The target is the DRBM domain of ribonuclease 3 from Corynebacterium glutamicum.

Target sequence: DWKTTLQEELAQRKRPMAEYSATSVGPDHDLVFTAIVTLEGEEMGRGEGPNKKLAEQEAAHQAFRKLRE

Starting nanobody binder, numbered sequentially along its chain: QVQLVESGGGSVQAGGSLRLSCAASGYTSSTAYMGWFRQAPGKEREGVAALAMVSGRTYYADSVKGRFTVSLDNAKNTVYLQMNSLKPEDTALYYCAALVFERVGPYTYEPRLYWGQGTQVTVSA

Modelled complex:
């Protein structure tokens, strides 16, 4: 779970919790969710998925990779 | 603030084509979707086409599938709507829209929908 992994990494770095926002588009049978994750007000990751959970996990994954660069 | 400027509207006979353009300016890096809505006289505004900005995936209303194509030119921050095989029923005021994650608190973002002023499309029988 990339949201949990990101939160553990932030805690190790003594940084505040990540914040998520999500929205969707499309017909009821084919929704696409887009989510962003921000760290202290800065967008650090963005993802898309068939539901909110998966879009947020993709956003968290991207943010985790940016933290490790 | 996001600003959207539409162009390309006009009059055409049934069976014809038009291409609408929507130039976006302002804070577009947080845009989740861009798309097109239309409103005919006496009717509610309806979604026509949308483009997801991360994947480039497109969505269309059933009434326009196979006839309309939405696309993006990232270099110009411009989204297009190619409208082919136009019918009198497509007559409407067409609006560009952008759904943007906007900061509403120190750490809080919410999606917000921005609209252009609209461009008229008229299709004669």
């Amino acid at each position: 779970d990339w949201k949990t992994t990101l939160q553990e990494e932030l805690a190790q770095r003594k940084r505040p919790m990540a914040e998520y926002s999500a929205t969707s588009v499309g017909p009821d049978h084919d929704l696409v969710f887009t989510a962003i994750v921000t760290l202290e007000g800065e967008e650090m990751g963005r993802g898309e998925g068939p539901n909110k959970k998966l879009a947020e996990q993709e956003a968290a994954h991207q943010a985790f990779r940016k933290l490790r660069e | 603030q996001v600003q959207l400027v539409e162009s390309g509207g006009g009059s055409v006979q049934a069976g014809g084509s038009l291409r609408l353009s929507c130039a976006a300016s302002g804070y577009t890096s947080s845009t989740a979707y861009m798309g097109w809505f239309r409103q005919a006289p006496g009717k509610e505004r309806e979604g026509v086409a949308a483009l997801a900005m991360v994947s480039g995936r497109t969505y269309y209303a059933d009434s326009v599938k196979g006839r309309f194509t939405v696309s993006l030119d990232n270099a110009k921050n411009t989204v297009y709507l190619q409208m082919n095989s136009l019918k009198p029923e497509d007559t409407a005021l067409y609006y560009c829209a952008a759904l943007v994650f906007e900061r509403v608190g120190p750490y809080t973002y919410e999606p917000r929908l921005y609209w252009g002023q609209g461009t008229q499309v008229t299709v004669s029988a």

Every structure and binding effect described here is predicted by computation, not measured.

What does F101Y do to the starting design, our first parent? The binder's Phe101, in CDR3, lies against target strand residues Ser21, Ala22, Thr23, Thr34, Ala35 and Ile36.

Prediction: The candidate underperforms in silico and has no dependable pose. Tyrosine adds only a hydroxyl, so this patch may lack the room or the partner for a polar tip. The parent stays.

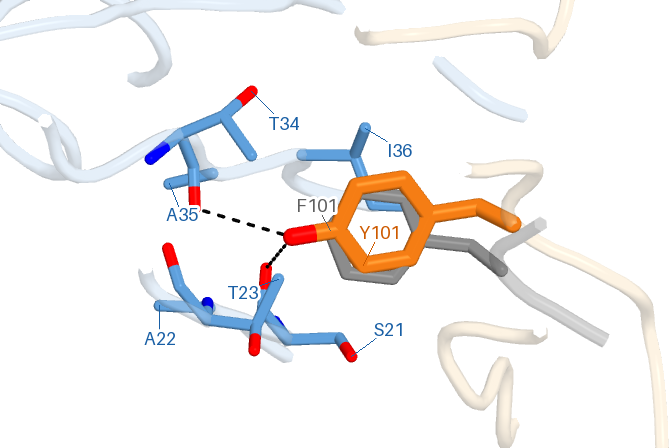
F101Y beside target Ser21 to Thr23 and Thr34 to Ile36, with the old side chain gray, the new one orange and target residues blue. The close-ups each come from a single predicted structure, whose polar contacts are dashed; the description keeps to bonds found in a majority of the models.

How do S30G and Y109N fare together? The binder's Ser30, in CDR1, only grazes target Glu43 and Arg46. Its Tyr109, in CDR3, rests on target Ile36, Thr38 and Gly41, hydrogen-bonds to the Gly41 backbone, and uses its own backbone to bond with Ser21.

Prediction: Affinity is computed to be lower, with an uncertain pose, and neither swap is kept. Losing the broad ring is a plausible cause, but glycine could also loosen CDR1.

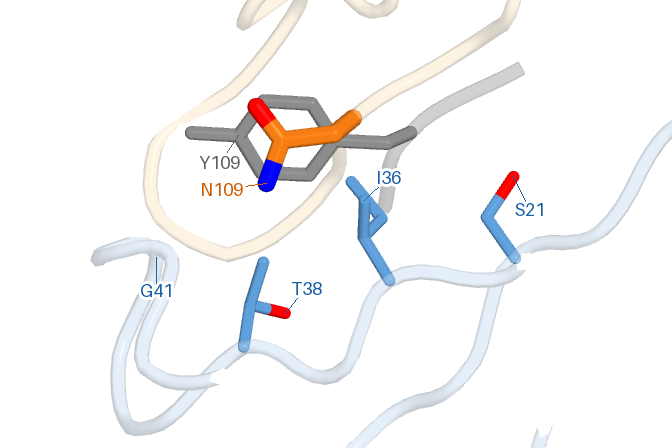
Y109N with target Ser21, Ile36, Thr38 and Gly41.

What happens with S55Y? The binder's Ser55, in CDR2, hydrogen-bonds to target Glu48 through both backbone and side chain.

Prediction: The candidate is level with the parent in silico and is not adopted. Tyrosine gives up those bonds, leans on Glu48 instead, and reaches the target helix to hydrogen-bond with Glu58. Gains and losses seem to cancel.

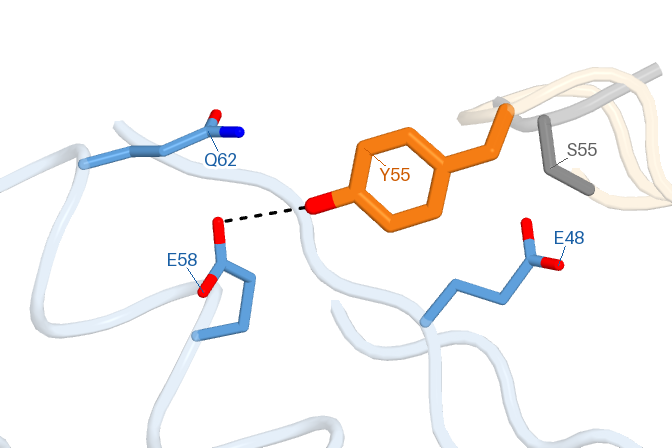
S55Y with target Glu48, Glu58 and Gln62.

What is the effect of F101E? It puts an acid in place of the binder ring that covers the target strands around Ala22 and Ile36.

Prediction: Predicted affinity is far lower, and no reliable pose emerges. Glutamate probably loses the ring's packing while burying a charge among uncharged residues. Phe101 stays.

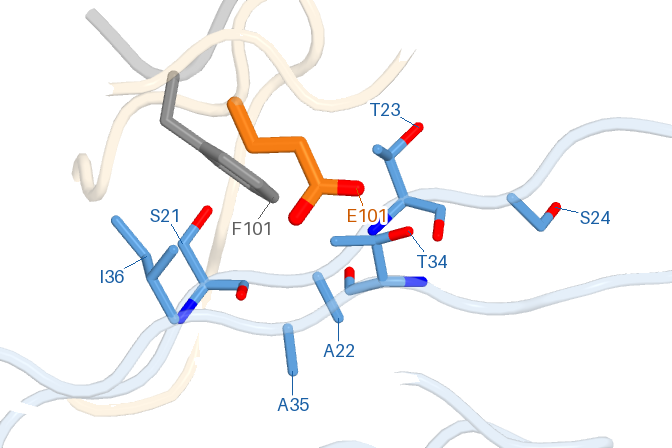
F101E overlaid on the parent's pose, with target Ser21 to Ser24 and Thr34 to Ile36.

How does Y109Q compare with the parent? Glutamine replaces the binder tyrosine that spans target Ile36, Thr38 and Gly41.

Prediction: It underperforms in silico, with its placement unresolved, and is dropped. An amide can form hydrogen bonds, but is likely a poor substitute for a flat aromatic surface.

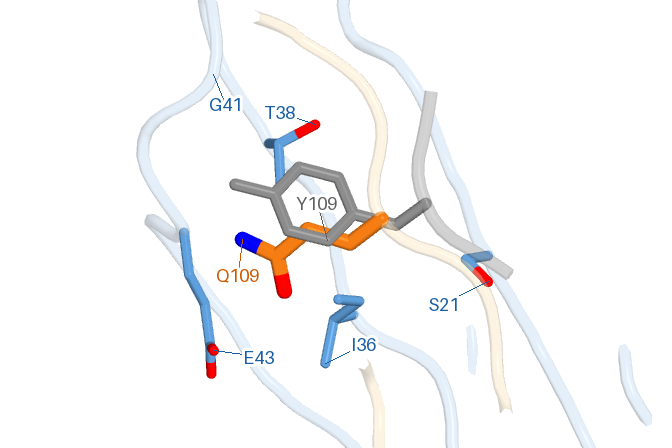
Y109Q with target Ser21, Ile36, Thr38, Gly41 and Glu43.

And Y109L? This swap offers a nonpolar side chain where the binder's tyrosine meets target Ile36 and bonds to the Gly41 backbone.

Prediction: Here too, predicted affinity is lower and the pose is uncertain, so Tyr109 remains. Since neither leucine nor glutamine substitutes, the site seems to favor tyrosine's combination of ring, reach and hydroxyl.

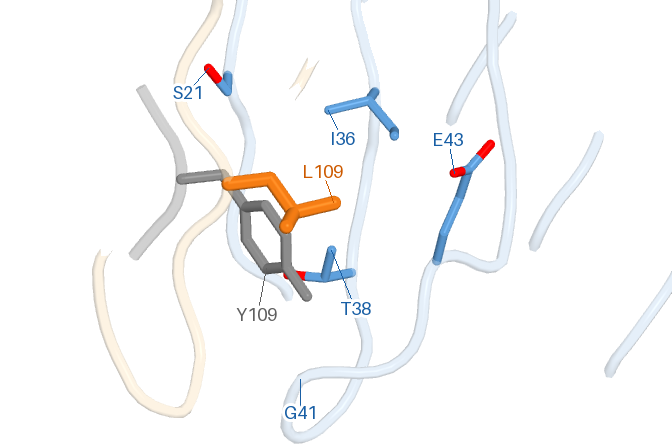
Y109L with target Ser21, Ile36, Thr38, Gly41 and Glu43.

What does V54R bring? The binder's Val54, in CDR2, sits against target Arg46 and Glu48, and its backbone hydrogen-bonds to Glu48.

Prediction: The candidate underperforms in silico without settling into a trustworthy pose. Although arginine might pair with Glu48, it would also put a long, positive side chain beside Arg46, where compact valine may fit better. The parent is retained.

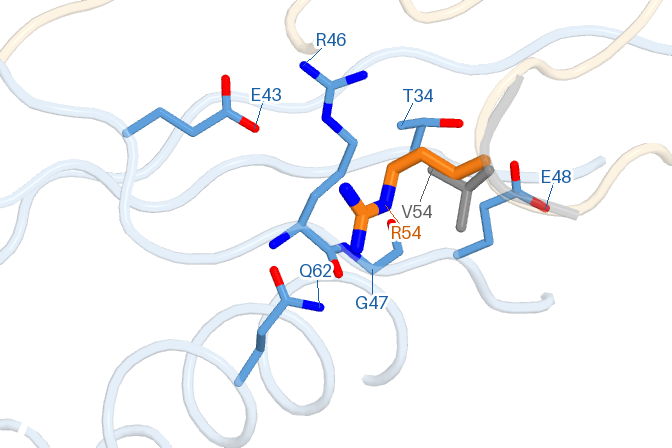
V54R overlaid on the parent's pose, with target Thr34, Glu43, Arg46, Gly47, Glu48 and Gln62.

How does V54K fare? Lysine takes the place of the same binder valine, next to target Arg46 and Glu48.

Prediction: Predicted affinity is much lower, no pose is well supported, and the swap is discarded. Both basic residues may suffer from their length and from repulsion by Arg46. Why lysine does worse is unclear.

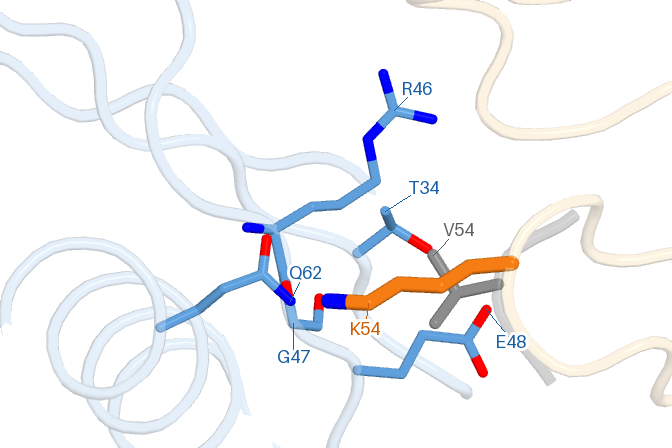
V54K overlaid on the parent's pose, with target Thr34, Arg46, Gly47, Glu48 and Gln62.

What follows from F101R? A positive side chain replaces the binder's phenylalanine over target Ser21 to Thr23 and Thr34 to Ile36.

Prediction: It underperforms badly in silico and cannot be placed reliably. Either charge is very costly here and even a hydroxyl hurts, suggesting that this patch prefers a nonpolar ring. Phe101 is kept.

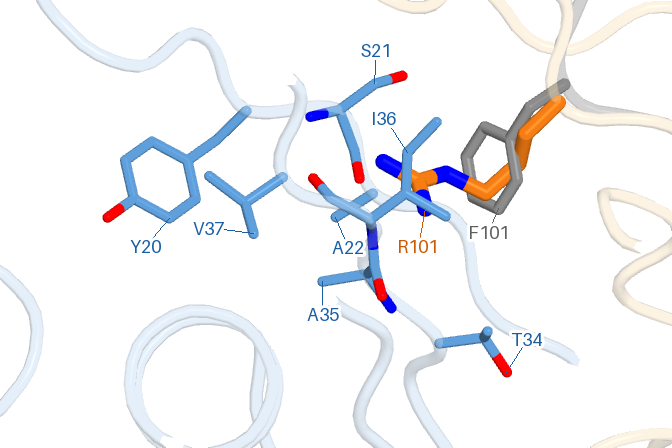
F101R overlaid on the parent's pose, with target Tyr20 to Ala22 and Thr34 to Val37.

What does Y59T change? The binder's Tyr59, in CDR2, lies on target loop residues Gly26 and Pro27 and on nearby Val32.

Prediction: Predicted affinity is higher, and this candidate becomes the parent. Threonine still touches Gly26 and now hydrogen-bonds to both the backbone and side chain of target Asp30. Binder Ala50 meets target Val25, and binder Asp62 bonds to target His29, although binder Val54 loses its backbone bond to Glu48. A small polar residue probably lets the target loop nestle closer.

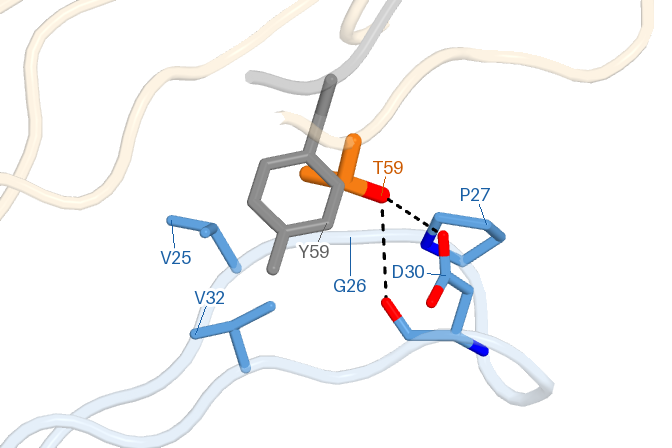
Y59T with target Val25, Gly26, Pro27, Asp30 and Val32.

What comes of pairing S55Y with Y107R? In this parent, the binder's Ser55 hydrogen-bonds to target Glu48, while its Tyr107, in CDR3, rests against target loop residue Glu40.

Prediction: The pair outperforms the parent in silico, and both swaps are carried forward. Tyr55 packs against Glu48, bonds to it through the binder backbone, and hydrogen-bonds to Glu58. Arg107 touches target Pro16 and forms a salt bridge with Glu40. Binder Ser30 and Val54 gain backbone bonds to target Arg46 and Glu48 respectively, and binder Lys65 pairs with target Asp30. Matching Glu40's charge plausibly helps, but S55Y was neutral only on an earlier parent, so the credit cannot be divided.

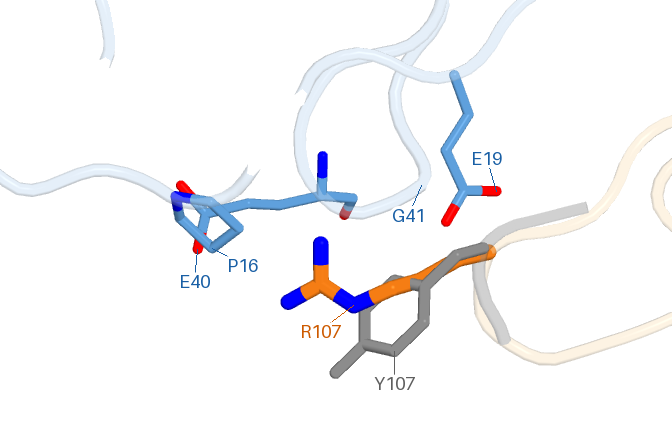
Y107R with target Pro16, Glu19, Glu40 and Gly41.

What does V54P do? The binder's Val54 touches target Arg46 and Glu48 and again has its backbone bond to Glu48.

Prediction: Affinity is predicted to be far lower, so valine stays. Proline keeps only the Arg46 contact, while binder Tyr55 picks up a hydrogen bond to target Gln62. Proline lacks a backbone NH and may also distort CDR2. The missing bond alone seems insufficient as an explanation, since Y59T lost it too.

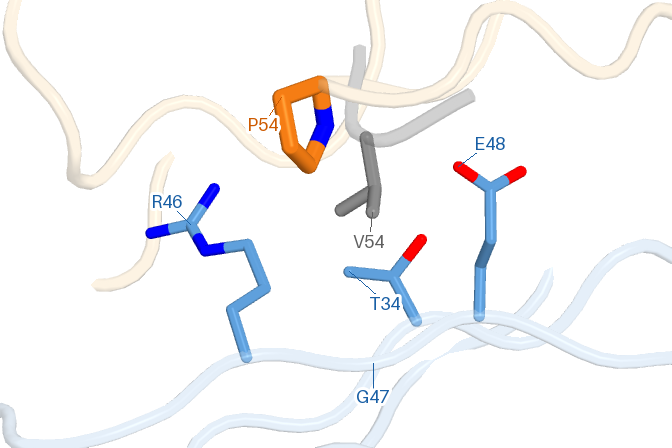
V54P with target Thr34, Arg46, Gly47 and Glu48.

How do Y55D and R57Q fare together? The binder's Tyr55 engages target Glu48 and Glu58. Its Arg57, also in CDR2, forms a salt bridge with target Asp30 and lies against Val32.

Prediction: The candidate falls far below the parent in silico, has no credible pose, and is set aside. Aspartate would face the target's glutamates while glutamine removes a positive charge near Asp30. Repulsion is a likely cause, though neither swap is isolated.

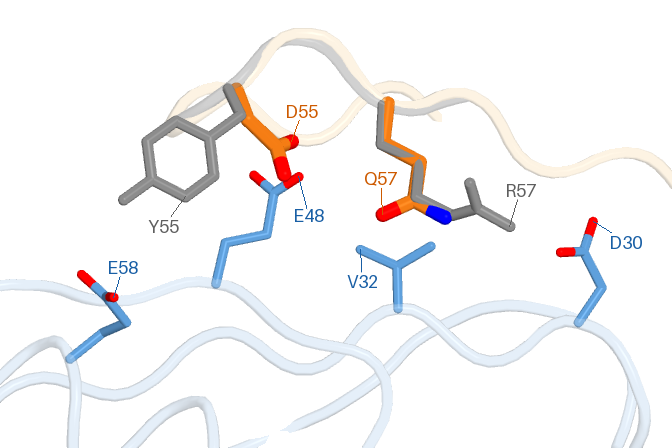
Y55D and R57Q overlaid on the parent's pose, with target Asp30, Val32, Glu48 and Glu58.

What is the effect of A52L? The binder's small Ala52, in CDR2, touches target Glu48.

Prediction: Predicted affinity is lower, and alanine is retained. Leucine contacts target Val32 instead. Binder Val54, Leu99 and Phe101 gain packing on target Gly47, Val25 and Ala35 respectively, but binder Tyr33 loses its contact with Ser24 and its bonds to the Thr23 and Val32 backbones. The extra bulk may shift how the binder sits on the strands.

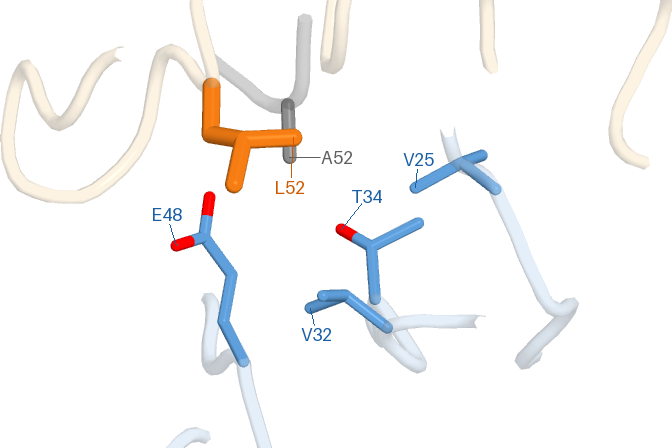
A52L with target Val25, Val32, Thr34 and Glu48.

What happens with L99N? The binder's Leu99, in CDR3, packs against target Thr23.

Prediction: This candidate outperforms the parent in silico and replaces it. Asparagine keeps the contact and adds a hydrogen bond to Thr23, probably suiting that hydroxyl-bearing residue better. Binder Phe101 also gains contact with target Ala35. Binder Ser30 loses its bond to target Arg46, and binder Tyr33 loses its Thr23 backbone bond and Ser24 contact, so these appear expendable here.

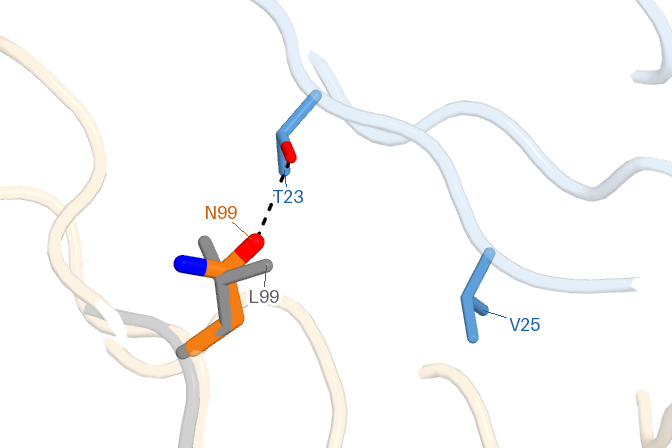
L99N with target Thr23 and Val25.

What does T59Y, a return to the starting residue, do now? The binder's Thr59 touches target Val25, Gly26 and Val32 and hydrogen-bonds to Asp30's backbone and side chain.

Prediction: The reversal underperforms in silico, so threonine stays. Tyrosine rests on Gly26 and Pro27 without the Asp30 bonds. Binder Asp62 loses its bond to target His29, and binder Ala52 loses contact with Glu48. This supports the inference that the target loop favors a small hydrogen-bonding partner.

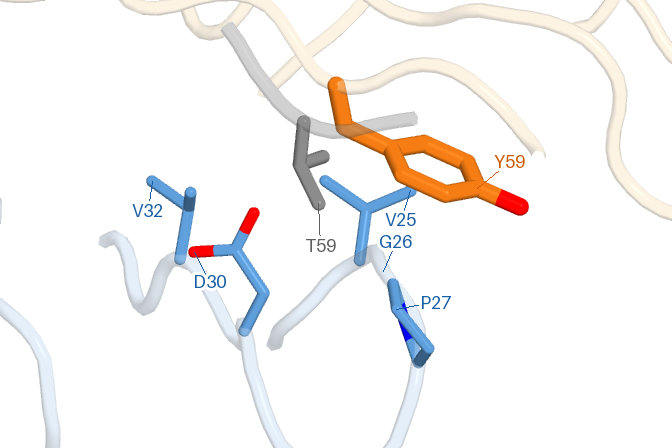
T59Y with target Val25, Gly26, Pro27, Asp30 and Val32.

How does R57A compare? The binder's Arg57 forms a salt bridge with target Asp30, touches Val32, and bonds through its backbone to Glu48.

Prediction: Predicted affinity is about the same, and the parent stands. Alanine loses the salt bridge but keeps the other interactions. The bridge may add little because binder Thr59 and Lys65 also engage Asp30. This hints that Y55D drove the earlier pair's decline, although alanine is not glutamine.

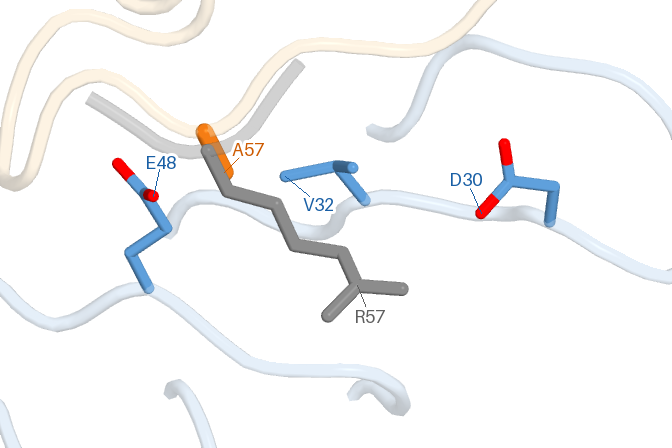
R57A with target Asp30, Val32 and Glu48.

The best design overall carries S55Y, Y59T, L99N and Y107R. It far outperforms the starting nanobody in silico, and its interface is predicted with confidence.

Final sequence: QVQLVESGGGSVQAGGSLRLSCAASGYTSSTAYMGWFRQAPGKEREGVAALAMVYGRTTYADSVKGRFTVSLDNAKNTVYLQMNSLKPEDTALYYCAANVFERVGPRTYEPRLYWGQGTQVTVSA

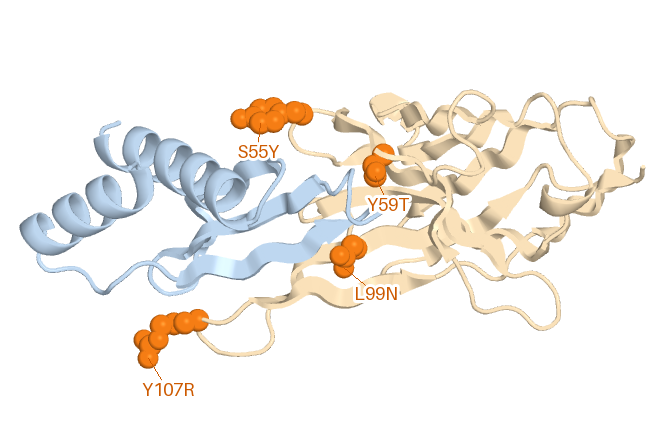
The final complex, with the target pale blue, the binder pale orange and side chains that differ from the start as orange spheres.

What does this target want from a binder? On its strand surface, the predictions favor a nonpolar ring at binder position 101, covering Ser21 to Thr23 and Thr34 to Ile36. They favor tyrosine at 109, lying on Ile36 and Thr38 and bonding to Gly41, and asparagine at 99 as a partner for Thr23.

In CDR2, they favor small Ala52 and compact Val54 beside target Glu48, and threonine at 59 to bond with the Asp30 loop, supported by binder framework residues Asp62 and Lys65. Tyr55 near target Glu48 and Glu58 and Arg107 near Glu40 are favored as a pair, though the Glu40 salt bridge is absent from the final model. Position 57 tolerates alanine.

The predictions argue against a charge or hydroxyl at 101, glutamine or leucine at 109, basic residues or proline at 54, and added bulk at 52 or 59. An acid at 55, facing the target's glutamates, is probably also best avoided.